# Antibody Fv design against a DUF721 domain-containing protein

The target is a DUF721 domain-containing protein from Bacteroidia, and the sequence used may be a single domain of it.

Target sequence: MRKRNTESIGEVLRQFFEENQFFKRKFAESRAVTGWSKLLGSMISSYTTNIYLRNGVLYVSLSSSVLRSELMMAKDKLIAKLNEHAGMPVVNDIVFR

Starting Fv: VH: QVQLQQSGPELVRPGASVKMSCKASGYSEPLPQAHWVKQRPGQALEWIGMIVIQIEMVTLNQKFRGKATLNVDKSSNTAYMQLSSLTSEDSAVYYCARLSDDTQYWGQGTTLTVSS VL: DIQMTQSPASLSASVGETVTITCRASENIDDSLTWYQQKQGKSPQLLVYNADNLAEGVPSRFSGSGSGTQFSLKINSLQPEDFGGYFCQHFGDPPFTFGGGTKLEVK

The predicted pose of the binder on its target:
């Protein structure tokens, strides 16, 4: 937040709201990633060797080729459920490796 | 205490279909997946498949493709399995289970008898 | 599909003896092997998960070992309640198949 003797109350409130939305999105992104194991259970998520969210794309590496193929076919439902868990739409696509 | 309660025994004719249920109770979180297992008298267990409940994703043993159909009713936390085109080979006890690393829950089994 | 070969199919032993049951996977499953006990007319009960971890409440006379394709369940100093059926199951890649089973009988 800029410190100036002439800052208006409107400028301070705008900066507060912008920072609040930034943190809400970062929190939601974290929830989307942790939502993977919550939705699938520990057994299935144990096949996940790497998972991260970048620029709205969730990258998932799986050690089981059968489960990777099945999860690929369920992509649209996965995205919907992950965003529901996150509380806002932070996942736009999933890339399976 | 988590319990998986399965539907009661079934006596059916060849060629018919049957639908079994498995209801989970006694826990604070939804069941993430349900597995189905077949056991004929005196024989080994056979894994039929599983359904990931929240996304309704089915992974089925190829041996049971066209035989078994897995479904779930998320609102009642109940998994279902339908067996079609029944023959005497389908006479068995069918278990539902939640399988996790260090804790497992098994239903009591549903006995299916297919006879003419 | 990964095939599980379990041996022996049946085994006779006396109370106090030590027995070993084996499972072989047709391909590498790392440590993703589970052992069950099954009494007549009952559902399976978990004994060992991830090859060598004892489940909660399982007596320490039970132990699992192995990795890759070769796995063993050892029961030291058999007790009367240990007689019954034993099965392995893999969790490598679906389908999650079972071994053929071992019937452990009192001599």
């Amino acid at each position: 937040m800029r410190k100036r003797n002439t800052e208006s109350i409107g400028e301070v409130l705008r900066q507060f709201f912008e920072e609040n939305q930034f943190f809400k999105r970062k929190f939601a992104e974290s929830r989307a990633v942790t939502g993977w194991s919550k939705l699938l259970g520990s057994m299935i998520s144990s096949y996940t060797t790497n998972i991260y969210l970048r620029n709205g794309v969730l990258y998932v590496s799986l050690s089981s080729s059968v489960l990777r193929s099945e999860l690929m076919m369920a992509k649209d439902k996965l995205i919907a459920k992950l965003n529901e868990h996150a509380g806002m739409p932070v996942v736009n696509d999933i890339v399976f490796r | 205490q988590v319990q998986l309660q399965q539907s009661g025994p079934e006596l059916v004719r060849p060629g018919a279909s049957v639908k079994m249920s498995c209801k989970a109770s006694g826990y604070s979180e939804p069941l993430p997946q349900a597995h189905w297992v077949k056991q004929r008298p005196g024989q080994a267990l056979e894994w039929i498949g599983m359904i990931v409940i929240q996304i309704e994703m089915v992974t089925l043993n190829q041996k049971f493709r066209g035989k078994a159909t897995l479904n779930v009713d998320k609102s009642s936390n109940t998994a279902y399995m339908q067996l079609s085109s029944l023959t005497s080979e389908d006479s068995a006890v069918y278990y539902c289970a939640r399988l996790s690393d260090d804790t497992q829950y098994w239903g009591q089994g549903t006995t299916l008898t297919v006879s003419s | 599909d990964i095939q599980m070969t379990q041996s022996p199919a049946s085994l006779s032993a006396s109370v106090g003896e030590t027995v070993t049951i084996t499972c072989r996977a047709s391909e590498n499953i790392d440590d993703s092997l589970t052992w069950y006990q099954q009494k007549q007319g009952k559902s399976p009960q978990l004994l060992v998960y991830n090859a060598d971890n004892l489940a909660e409440g399982v007596p320490s006379r039970f132990s699992g070992s192995g990795s890759g394709t070769q796995f063993s369940l050892k029961i030291n100093s058999l007790q009367p309640e240990d007689f019954g059926g034993y099965f392995c199951q893999h969790f490598g890649d679906p389908p999650f198949t079972f071994g053929g089973g071992t019937k452990l009988e009192v001599k």

The site is mostly helical, taking in target residues L39 to Y47 and S64 to K81. Binder residues are marked VH or VL and numbered sequentially along each chain; unmarked residues belong to the target. At the start, CDR-H2 lies against L39, L40, I44 and the E70 to L78 stretch, while CDR-L3 meets M43, Y47, S64, V66 and L67.

Every structure, and every gain, loss or tie described here, is estimated by computation, not measured. Each trial is compared with the baseline, the best design up to that point.

Trial 1. VH P32L/E56I with VL D93Y is predicted to impair binding severely. In the baseline, VH P32 rests on G41, VH E56 forms a salt bridge with K77, and VL D93 hydrogen-bonds to S64. The variant cannot be placed reliably on the target. Exchanging both acids for larger, hydrophobic side chains may be costly, but the effects cannot be separated.

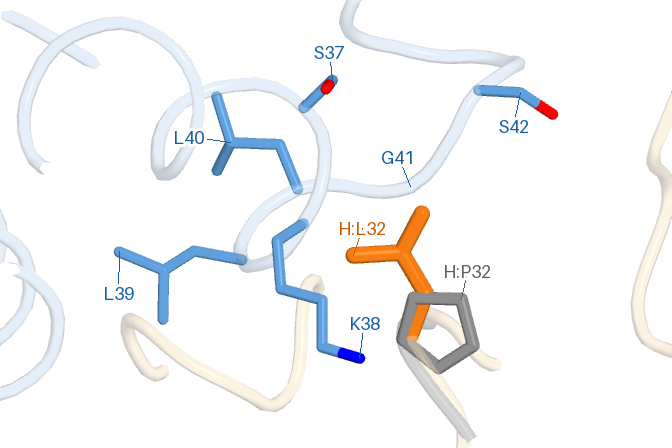
VH P32L near target L40 and G41, overlaid on the baseline pose, with the old side chain gray, the new one orange and target residues blue. Only one of the repeated predictions is pictured each time, with dashes for its possible hydrogen bonds; the description keeps to bonds found in a majority of the models.

Trial 2. VH M50L/I55Y/E56Q ranks far worse. VH M50 normally contacts I44, and VH I55 sits against K77 and L78. No dependable pose emerges. Tyrosine may be too bulky for the space isoleucine fills, and glutamine lacks the charge to pair with K77.

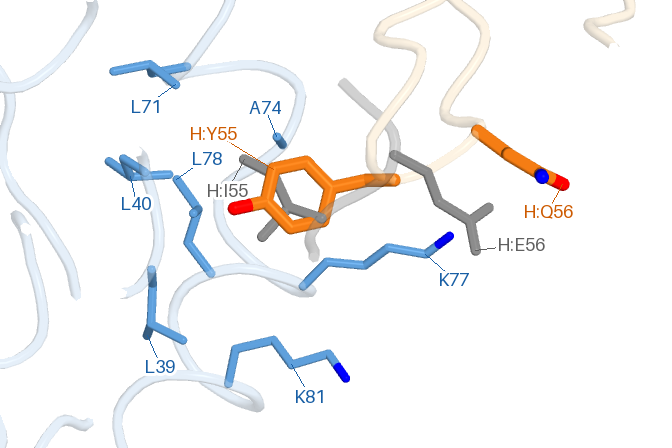
VH I55Y/E56Q beside target K77 and L78.

Trial 3. VH E29D/E56D with VL D93S leaves the ranking about unchanged. VH 29 has no stable contact either way, and VH D56 still pairs with K77. VL S93 keeps the hydrogen bond to S64 but no longer packs against S64 or V66, while framework VH K74 approaches the like-charged K77. These shorter polar side chains seem tolerated; the baseline stays.

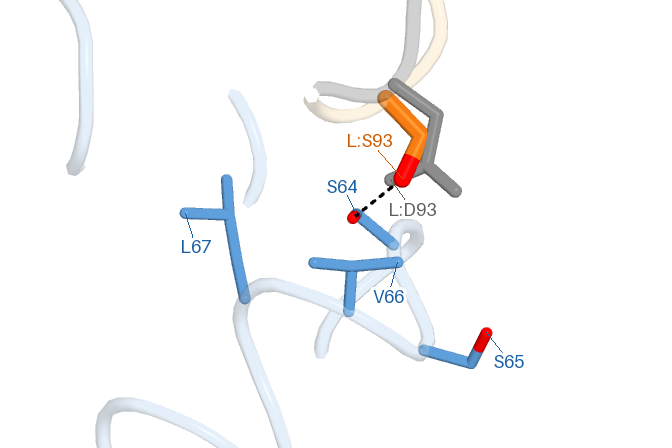
VL D93S beside target S64 and V66.

Trial 4. VH Q54E/S100G with VL D93N is expected to be a stronger binder. VH E54 keeps its contact with L39 and adds a salt bridge to K81. VL N93, whose amide can donate as well as accept hydrogen bonds, now bonds to S65 and the V66 backbone in addition to S64. VH G100 only grazes M43. Elsewhere, VH I55 reaches L39, VH E56 loses its salt bridge and VH K74 nears K77. The new polar contacts plausibly outweigh these costs, and all three substitutions enter the baseline.

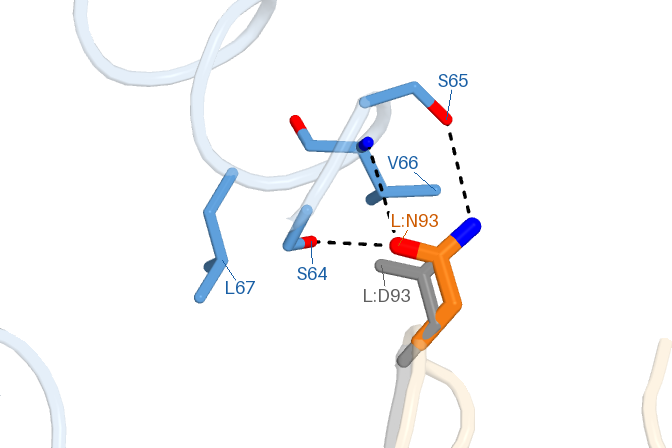
VL D93N beside target S64, S65 and V66.

Trial 5. With VH V52I/I55K/R98S, predicted binding falls sharply. In the baseline, VH V52 nestles against L40 and I44, VH I55 contacts L39, K77 and L78, and VH R98 brushes S42. The variant's placement is uncertain. A lysine among leucines and next to K77 is a likely liability, though it is not tested alone.

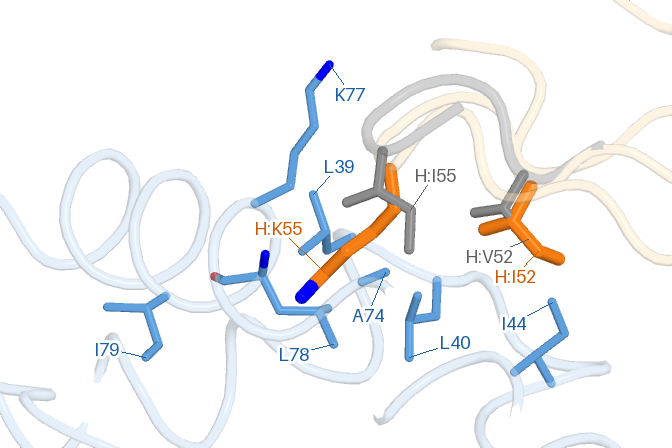
VH V52I/I55K near target L40, I44, K77 and L78, overlaid on the baseline pose.

Trial 6. VH V52D with VL P94T/F96Q ranks much worse. VH D52 loses the valine's packing against L40 and I44. VL T94 keeps L67 but not V66, and VL N93 also lets go of V66. VL Q96 hydrogen-bonds to Y47, where phenylalanine lay against both M43 and Y47. That bond is apparently poor compensation for the lost nonpolar contact.

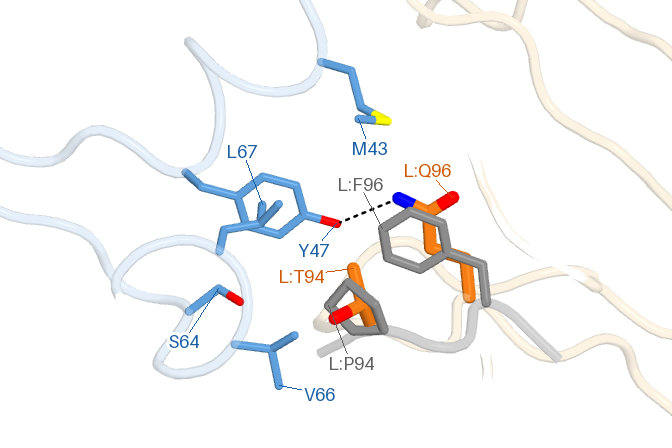
VL P94T/F96Q beside target M43, Y47, V66 and L67.

Trial 7. VH P32Y/Q33T with VL D31S is predicted to improve binding. The broad ring of VH Y32 covers L39 as well as the L40 and G41 that proline reached. VH T33 gives up glutamine's hydrogen bond to the L40 backbone and just skims I44; VL 31 stays clear of the target. VH E56 regains K77, although VH M50, V52 and I55 slip from I44, L40 and L39 respectively. The ring and restored salt bridge may explain the gain. All three substitutions are kept.

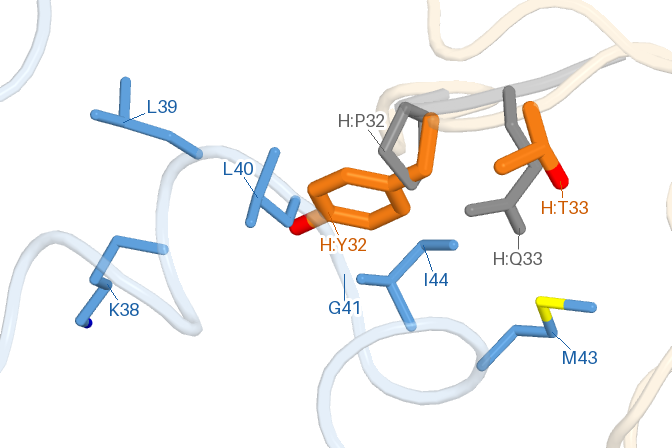
VH P32Y/Q33T beside target L39, L40, G41 and I44.

Trial 8. A far weaker binder is expected from VH L99F with VL G92F/P94K. VH F99 makes fuller contact with M43 than leucine did, and VL 92 only brushes Y47 either way. VL K94 forms a salt bridge with E70 but loses proline's contact with L67. VH E54 no longer packs against L39 or K81, nor VH I55 against L40. The lost packing seems to matter more than the added contacts.

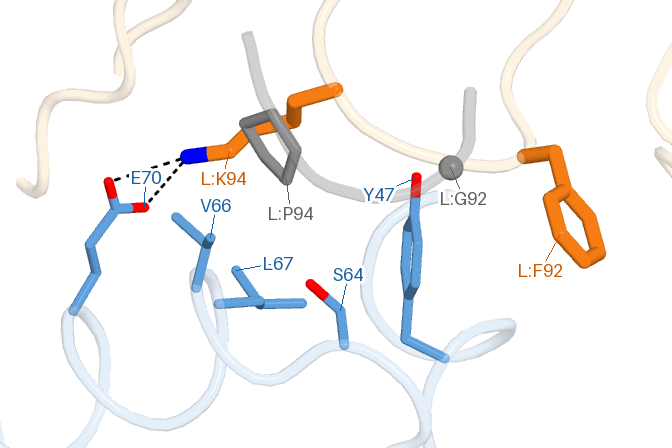
VL G92F/P94K beside target Y47, V66, L67 and E70.

Trial 9. VH E54W/G100Q with VL N93M ranks far below the baseline. Tryptophan cannot form the salt bridge to K81, and methionine cannot reproduce the amide's hydrogen bonds around S64 to V66. Glutamine adds bulk where VH G100 grazes M43. With no trustworthy pose, these remain possible causes only.

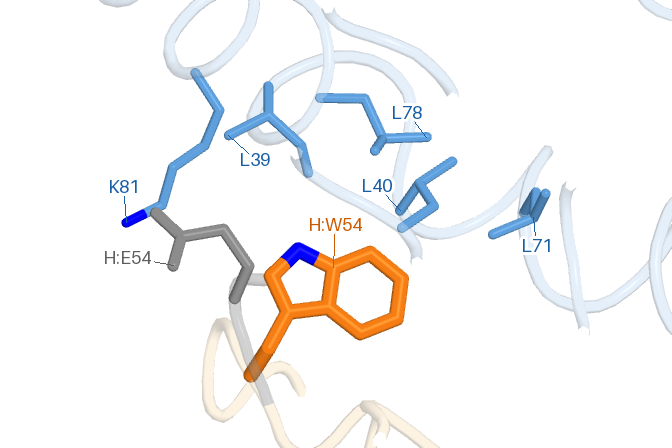
VH E54W beside target L39 and K81.

Trial 10. VH S28T/Y32P with VL N93D is predicted to impair binding. The Fv adopts a different pose, in which VH P32 meets M43 and I44 instead of the tyrosine's L39 to G41. VL D93 has no lasting contact, so the hydrogen bonds around S64 are gone. VH 28 stays off the target, which points toward the two reversions without distinguishing them.

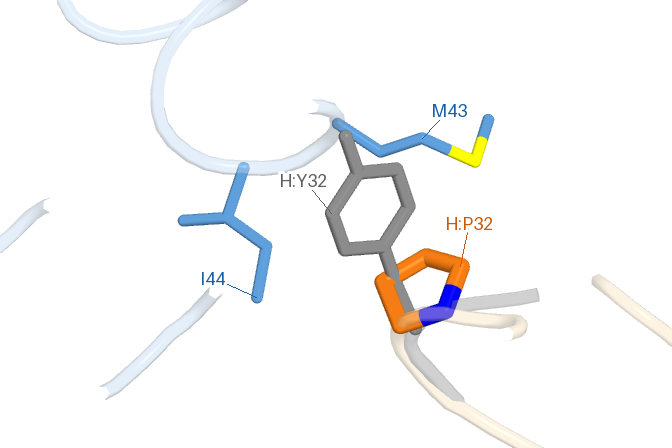
VH Y32P beside target M43 and I44, with the earlier binder overlaid on the new pose.

Trial 11. VH V52R/M57I/R98F ranks much worse. In the baseline, VH V52 contacts I44, VH M57 stretches across E70, L71 and A74, and VH R98 hardly reaches S42. The variant yields no credible pose. Arginine is large and charged for a nonpolar spot, and branched isoleucine may lack methionine's reach.

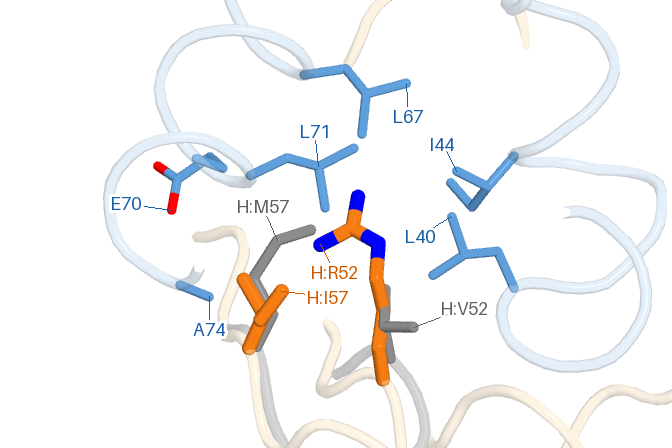
VH V52R/M57I beside target I44, E70, L71 and A74.

Trial 12. VH T33L/E54K/G100Q is expected to be a much weaker binder. Lysine at VH 54 would face K81 with a like charge, in place of a salt bridge. The other substitutions enlarge residues that only skim I44 and M43. Repulsion or crowding could be responsible, but the pose is too uncertain to tell.

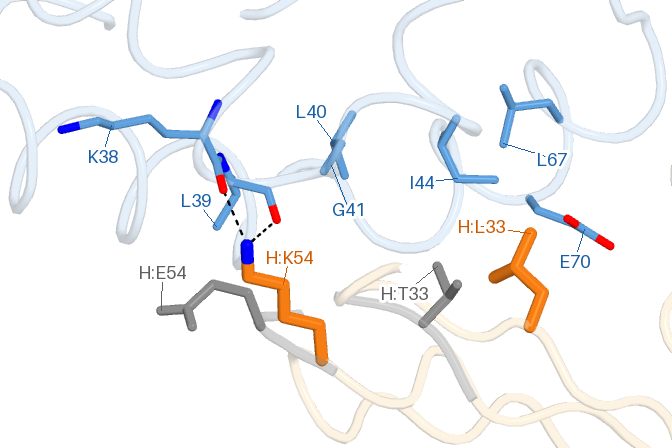
VH T33L/E54K with target L39, L40 and I44.

Trial 13. VH P30D/L31Q with VL G92F ranks better. Neither old VH residue held a stable contact. VH D30 now lies against S42 and hydrogen-bonds to its side chain and backbone, while VH Q31 skims K38 to S42. VH T33 and H35 gain M43 and VH M50 recovers I44, although VH Y32 leaves the target. The gain plausibly comes from this rearranged CDR-H1, since VL F92 only brushes Y47 and S64. Its presence also suggests that it was not the main problem in trial 8. All three substitutions join the baseline.

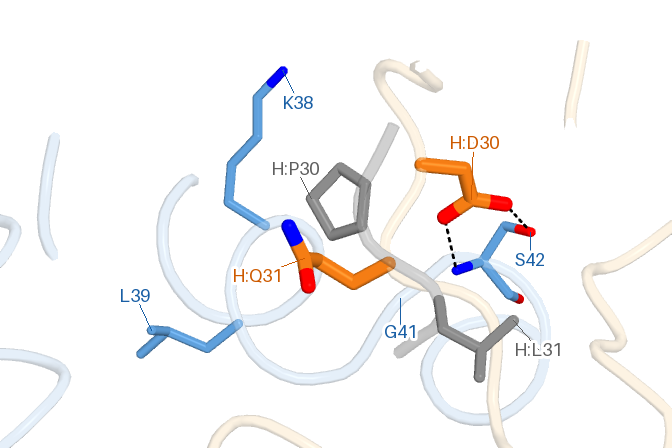
VH P30D/L31Q beside target K38 to S42, with the earlier binder overlaid on the new pose.

Trial 14. VH Y32P/T33A with VL F91Y is predicted to impair binding greatly, and no reliable pose is found. Alanine offers M43 less surface than VH T33 does. Tyrosine adds a hydroxyl to VL F91, which contacts M43 and hydrogen-bonds through its backbone to Y47. VH Y32 is no longer in steady contact, so proline there would presumably act through loop shape.

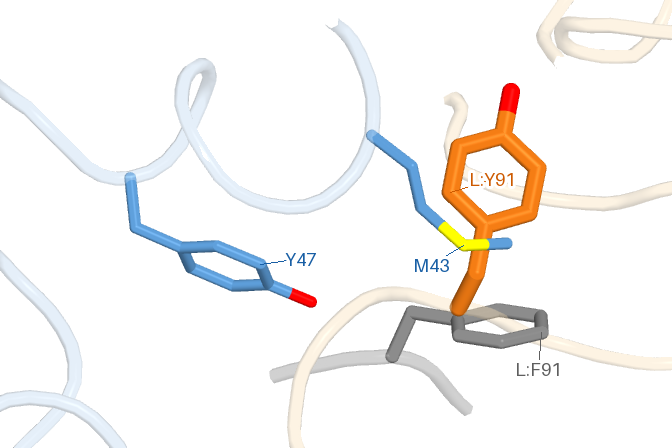
VL F91Y beside target M43 and Y47.

Trial 15. VH M50D/E54Q/I55K ranks far worse. It puts charges where VH M50 meets I44 and where VH I55 meets L40, K77 and L78, and removes the charge that pairs with K81. The complex cannot be modelled with confidence. The new charges are the likelier cause, as the starting design docks with VH Q54.

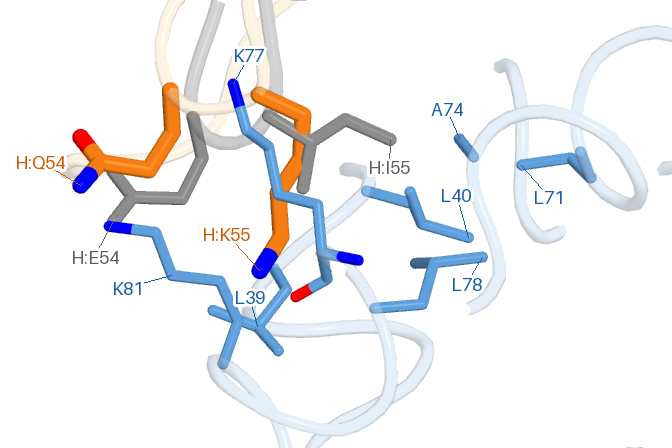
VH E54Q/I55K near target L39, K77, L78 and K81, overlaid on the baseline pose.

Trial 16. Predicted binding drops steeply with VH D30P/Q31L and VL N93D. The pose changes: VH P30 touches M43 instead of bonding to S42, and neither VH L31 nor VL D93 holds a contact. As in trial 10, VL N93D accompanies a shifted pose, suggesting that the amide helps position the Fv, although aspartate does reach S64 in the starting design.

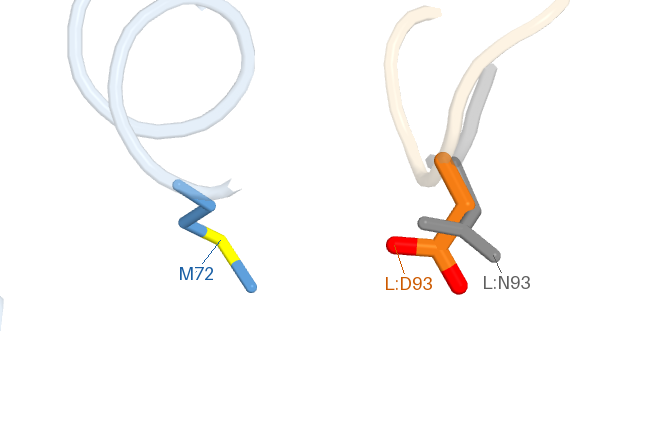
VL N93D with target M72, the earlier binder overlaid on the new pose.

The best design is that of trial 13, carrying VH P30D/L31Q/P32Y/Q33T/Q54E/S100G and VL D31S/G92F/D93N. It ranks far better than the start, and its interface is predicted with confidence.

Final Fv: VH: QVQLQQSGPELVRPGASVKMSCKASGYSEDQYTAHWVKQRPGQALEWIGMIVIEIEMVTLNQKFRGKATLNVDKSSNTAYMQLSSLTSEDSAVYYCARLGDDTQYWGQGTTLTVSS VL: DIQMTQSPASLSASVGETVTITCRASENIDSSLTWYQQKQGKSPQLLVYNADNLAEGVPSRFSGSGSGTQFSLKINSLQPEDFGGYFCQHFFNPPFTFGGGTKLEVK

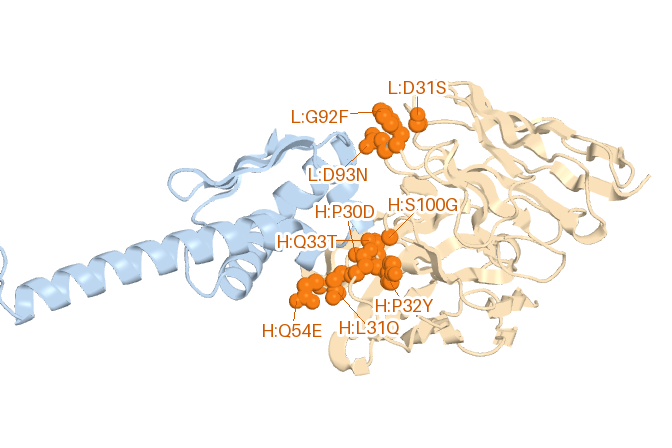
The whole final complex, target pale blue and binder pale orange, with side chains that differ from the start as orange spheres.

The predictions favor a largely nonpolar core with well-matched polar groups around it, though no substitution is tested alone. Target M43 is central, met by VH T33, H35 and L99 and by the rings of VL F91 and F96, which also engage Y47. Medium-sized hydrophobic side chains suit the rest: VH M50, V52 and I55 against L40, I44 and L78, VH M57 against L71, and VL P94 against V66 and L67.

Around this core, the favored residues are an aspartate at VH 30 to hydrogen-bond with S42, a glutamate at VH 54 to pair with K81, and an asparagine at VL 93 for S64 to V66. The predictions argue against charges at VH 50, 52 or 55, polar replacements for VL P94 and F96, lysine or tryptophan at VH 54, and large hydrophobic residues at VL 93. A new salt bridge or hydrogen bond that comes at the expense of core packing appears to be a poor trade.